The site on the seed plant Sm-like protein LSM6A poses a mixed chemical problem. Its helix, strands and loops present oily side chains beside polar groups, and a binder must bury the former without stripping the latter of hydrogen-bond partners. The binder here is a nanobody (VHH).

Target sequence: MSGVEEKVSGTTKTPADFLKSIRGRPVVVKLNSGVDYRGTLTCLDGYMNIAMEQTEEYVNGQLKNKYGDAFIRGNNVLYISTVNMTVADGA

Starting nanobody: QVQLVESGGGLVQAGDSLRLSCAASGLTVSSYVMGWFRQAPGREREFVASISRSGTPMYGTDSVKGRFAISRDNAKNTMYLQMNSLKPEDTAVYYCAAGYQFSDVLVFGYWGQGTQVTVSS

All structures are computed, and every binding verdict is a prediction drawn from a modelled interface rather than a measurement. Numbering runs sequentially along each chain, not by an antibody scheme. Substitutions are always in the binder, and each candidate is built from and compared with the incumbent, the best design so far.

## Candidate 1

What do Y100W and L106I, both in the CDR3 loop, do to binding?

Prediction: Affinity falls, and the starting design stays. W100 still touches target P15 and F18 but loses tyrosine's hydrogen bond to the target K13 backbone. I106 keeps the backbone bond with target I80 and loses the one with L78. Either loss could matter.

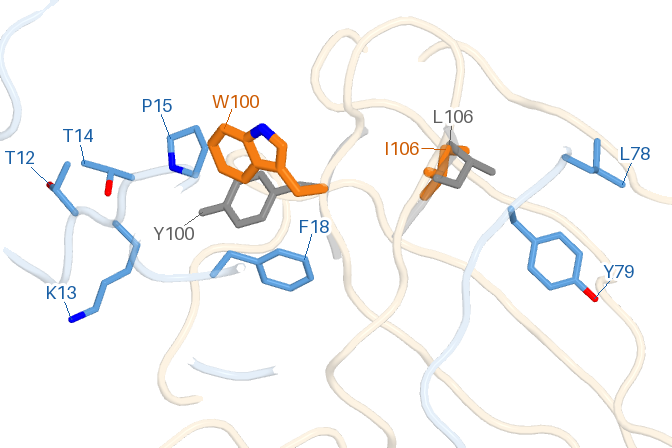
Y100W and L106I near target K13, P15, F18 and L78, with old side chains gray, new ones orange and target residues blue. Dashes in these pictures mark polar contacts in a single prediction; some don't hold up in repeat predictions, and the text doesn't count them.

## Candidate 2

How does CDR3 fare with Y100N and F102I?

Prediction: Affinity rises, making this the incumbent. The binder shifts, and N100 hydrogen-bonds to the backbone of target P15 instead of K13. I102 trades target P15, F18 and M48 for L44, D45 and G46, while binder Y32 gains a bond to the target T14 backbone. Neither substitution can be credited alone.

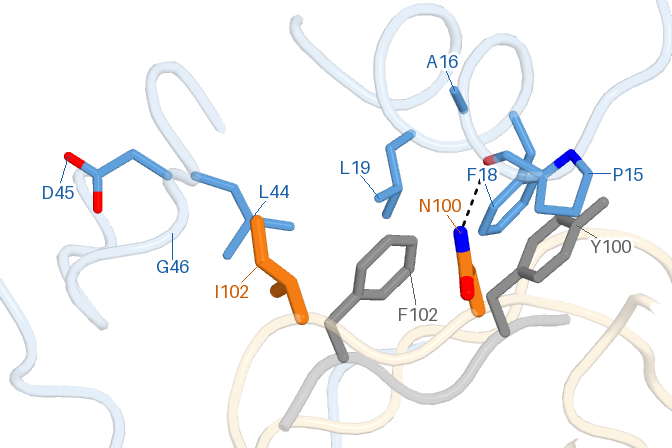
Y100N and F102I beside target P15, F18, L19 and L44.

## Candidate 3

What if N100Y restores the tyrosine while L106P introduces proline?

Prediction: The candidate is expected to bind more tightly, and both substitutions carry forward. Y100 gives up the bond to target P15, and P106, like the leucine, lies against target Y79 and bonds to the I80 backbone. Binder I102, V105 and F108 gain contacts with target M48, Y79 and S81, respectively. Proline's ring may hold the loop in a suitable shape.

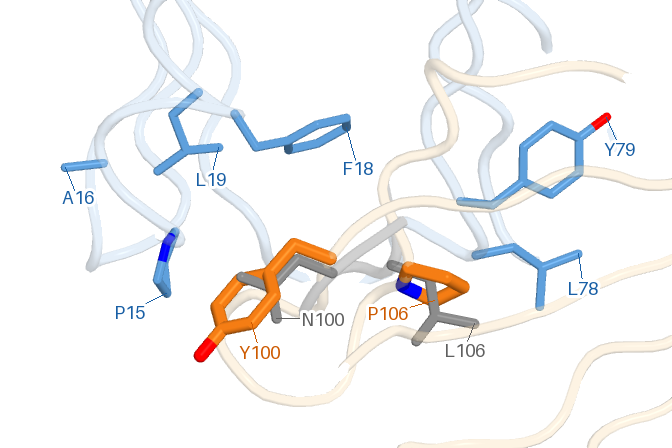
N100Y and L106P with target P15, F18, L78 and Y79.

## Candidate 4

What follows from G26N and Y32S in CDR1, plus S103W and V107I in CDR3?

Prediction: Affinity is about unchanged, so the incumbent stays. W103 reaches target L44 and M48, but binder I107 and I102 lose touch with L44. S32 drops a bond to the target K13 backbone, and N26 remains peripheral. Gains and losses may cancel.

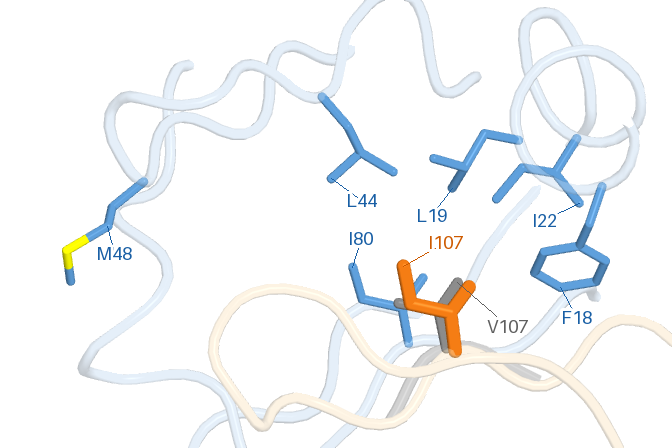
V107I among target F18, L44 and I80.

## Candidate 5

How do L27F and Y32L in CDR1 combine with G99V and Y110L in CDR3?

Prediction: Affinity falls sharply. In the incumbent, Y32 bonds to target K13, Y110 rests on target F18, G99 grazes it, and L27 has no lasting contact. The candidate cannot be placed reliably on the target, so contacts cannot identify the cause.

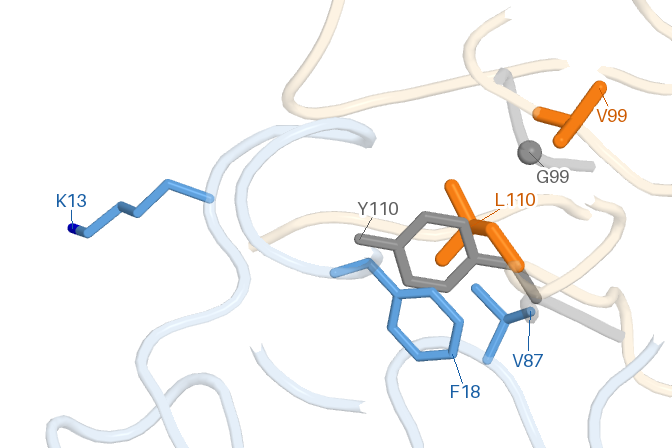
Y110L and G99V with target K13, F18 and V87.

## Candidate 6

What happens with Y32R in CDR1 and I102F, D104G and G109A in CDR3?

Prediction: Affinity rises, and all four enter the incumbent. F102 gives up target L44 but adds P15 and F18, A109 settles against F18, and binder S103 gains a bond to the target G46 backbone. R32 loses the bond to target K13, while position 104 still has no stable contact. Fuller coverage of the nonpolar helix face plausibly explains the gain.

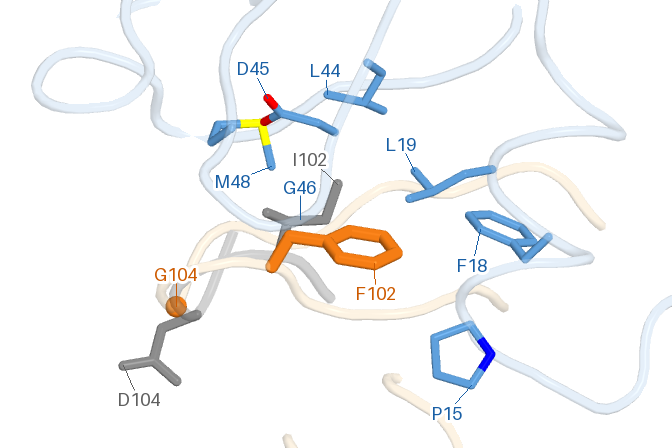
I102F and D104G with target P15, F18, L19 and M48.

## Candidate 7

What is the effect of G99F with F102Y?

Prediction: The candidate is expected to bind far more weakly, and no reliable binding arrangement emerges. A ring replaces the glycine beside target F18, and a hydroxyl is added where binder F102 meets mostly nonpolar surface. Crowding or burial of that hydroxyl could be responsible.

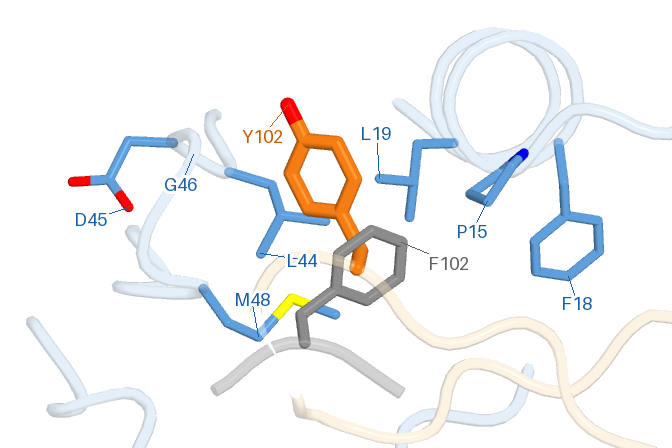
F102Y near target P15, F18, L19 and M48.

## Candidate 8

Do Y100F and A109L change the balance?

Prediction: Affinity holds roughly level, and neither is kept. F100 preserves contact with target T14, P15 and F18 but lacks the hydroxyl for bonding to K13. L109 stays on target F18 and also reaches R25, perhaps compensating.

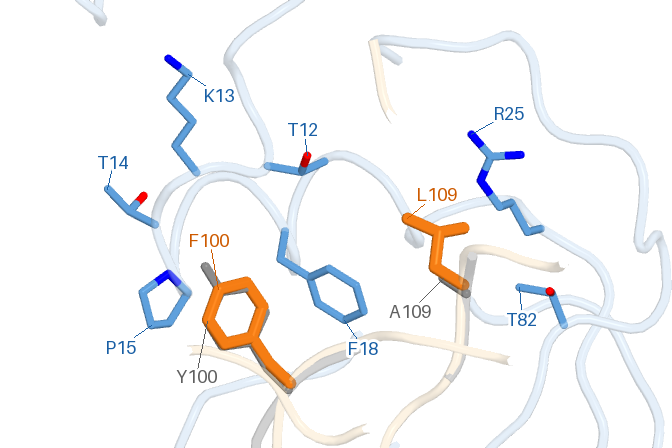
Y100F and A109L beside target K13, P15, F18 and R25.

## Candidate 9

How does CDR3 respond to Y100E, F102R, V105I and V107A?

Prediction: Affinity falls steeply. R102 merely brushes target P15, abandoning phenylalanine's broad contact. E100 and A107 retain only target F18, and I105 only M48. Charged or shortened side chains probably cover this oily patch poorly, though their effects cannot be separated.

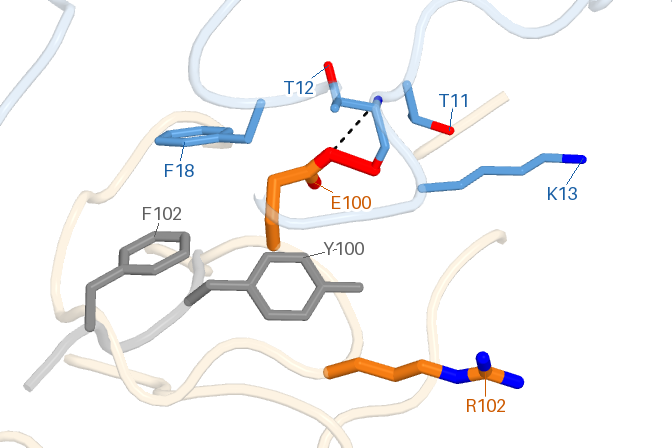
F102R and Y100E near target K13 and F18, with the old binder laid onto the new pose.

## Candidate 10

Where do G99A, F102Y, A109S and Y110F lead?

Prediction: Much weaker binding is expected. Y102 exchanges target G46 and M48 for L44 and D45. S109 only grazes target F18, A99 has no lasting contact, and F110 loses both target F18 and the hydrogen bond to T12. Small chemical changes together seem to loosen the hold on the helix.

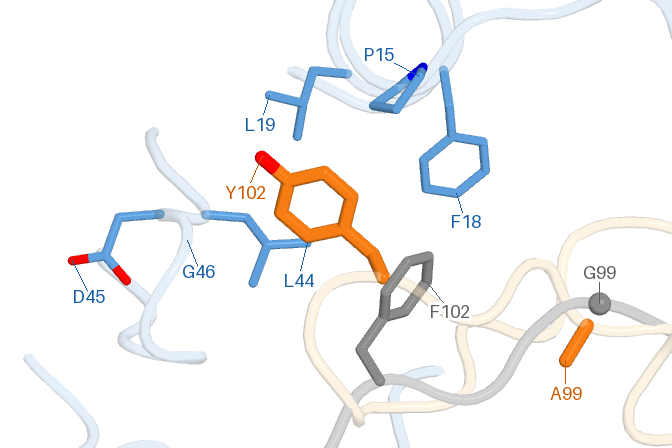
F102Y and G99A near target F18, L44 and D45, with the old binder overlaid on the new pose.

## Candidate 11

What comes of F102M alongside V105F, P106F and V107F?

Prediction: Affinity falls a long way. F105 newly reaches target I50, and F107 reaches I22 and L41, but the binder shifts. M102 touches only target L19 and L44, F106 leaves target Y79, and binder Y110 leaves target F18. The added bulk may displace the loop.

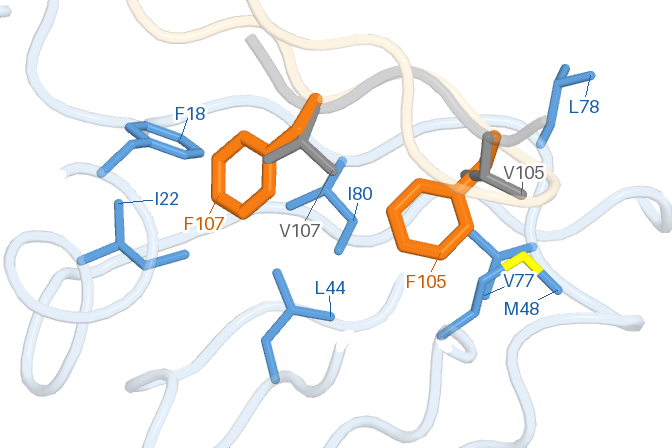
V107F and V105F among target F18, I22, M48 and I80.

## Candidate 12

What if Y100E and Y110F are paired on their own?

Prediction: Affinity stays about the same, as does the choice of incumbent. Both residues still touch target F18, although the hydrogen bonds to target K13 and T12 disappear. Those bonds appear dispensable here, suggesting that the large losses in candidates 9 and 10 depend on their other substitutions.

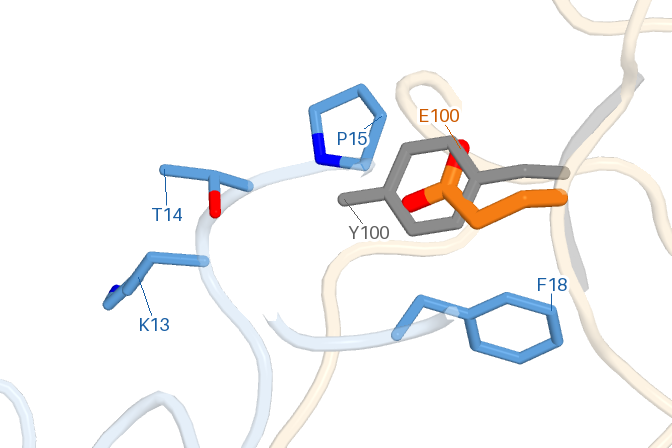
Y100E beside target K13, T14, P15 and F18.

## Candidate 13

How does the design fare with P106L and Y110W?

Prediction: It is expected to bind more weakly. L106 keeps target Y79 and I80 and even adds a backbone bond with L78. W110 stays on target F18 but loses the T12 bond. Since candidate 12 tolerates that loss, removing proline is the likelier cause.

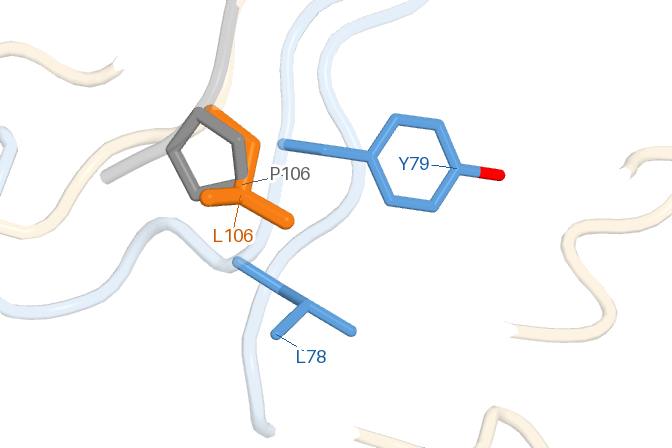
P106L next to target L78 and Y79.

## Candidate 14

And if P106L comes with V105I?

Prediction: Affinity falls. L106 preserves proline's contacts, and I105 exchanges target Y79 for G74 and I80. Binder F102 loses target G46 and binder V107 loses target L44, hinting that the loop sits differently.

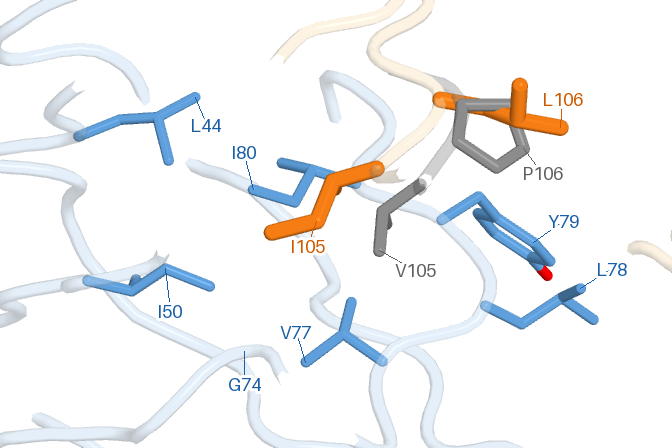
V105I and P106L with target G74, V77, Y79 and I80.

## Candidate 15

What do M58L in CDR2 and V107W in CDR3 do together?

Prediction: Far weaker binding is expected. W107 keeps valine's partners and adds target I22 and L41, while L58 nearly loses target L78. The binder shifts, breaking the bonds from its framework R45 to the target T82 and V83 backbone. As in candidate 11, a large ring at 107 may unseat the wider interface.

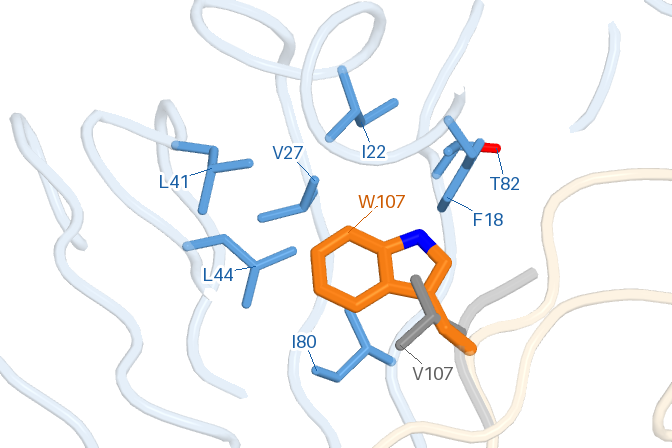
V107W among target F18, I22, L41, L44 and I80.

## Candidate 16

What results from Y100F with P106R?

Prediction: Affinity falls. F100 loses the bond to target K13, and R106 keeps the backbone bond with target I80 but leaves Y79. Because Y100F is tolerated in candidate 8, suspicion rests mainly on replacing proline.

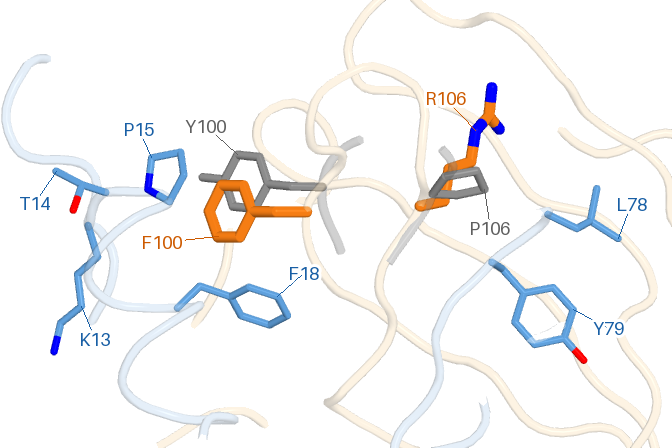
Y100F and P106R near target K13, F18 and Y79.

## Candidate 17

What happens when P106L and A109G restore two starting residues?

Prediction: The candidate is expected to bind more weakly. L106 keeps proline's partners, but G109 only skims target F18, and binder F102 and V107 lose target G46 and L44, respectively. A more flexible loop is a plausible explanation.

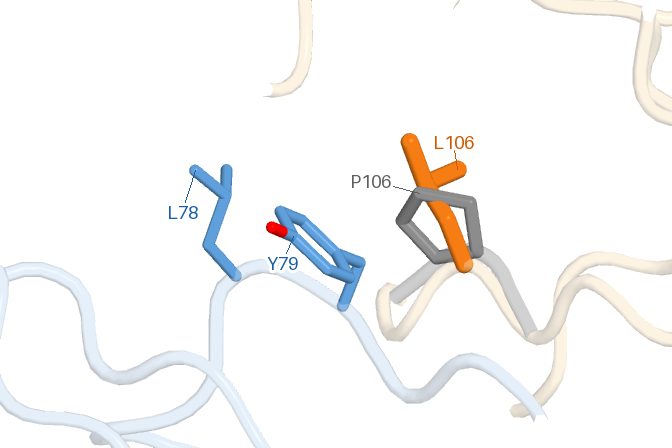
P106L beside target L78 and Y79.

## What the predictions favor

Candidate 6 is the best design overall and is predicted to bind far more tightly than the start. It carries Y32R, D104G, L106P and G109A, with Y100 and F102 back to their original identities.

Final sequence: QVQLVESGGGLVQAGDSLRLSCAASGLTVSSRVMGWFRQAPGREREFVASISRSGTPMYGTDSVKGRFAISRDNAKNTMYLQMNSLKPEDTAVYYCAAGYQFSGVPVFAYWGQGTQVTVSS

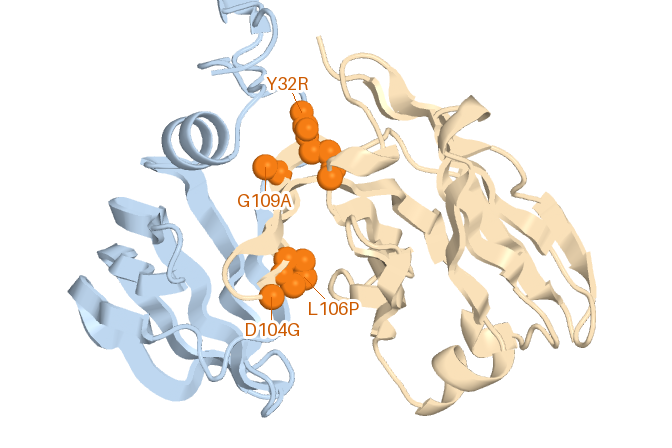
The whole final complex, with the target pale blue, the binder pale orange and side chains that differ from the start as orange spheres.

The predictions favor a CDR3 that pairs with the target strand while covering the neighbouring helix. Binder P106 and F108 supply backbone bonds to target I80, and F108 also to T82. From the binder framework, F37 and F47 meet target Y79, while R45 and W111 bond to target T82.

In the binder, proline is preferred at 106, probably for its rigidity: every candidate that removes it has lower predicted affinity, although none changes it alone. Position 102 suits phenylalanine or isoleucine, 105 and 107 suit compact nonpolar residues such as valine, and 109 suits a nonpolar side chain touching target F18. Positions 100 and 110 also cover F18, but their hydrogen bonds appear optional in the final design.

The predictions discourage combinations containing tyrosine or arginine at 102, aromatic bulk at 107, or a replacement for glycine at 99. They favor close nonpolar packing that leaves the backbone pairing and framework contacts in place.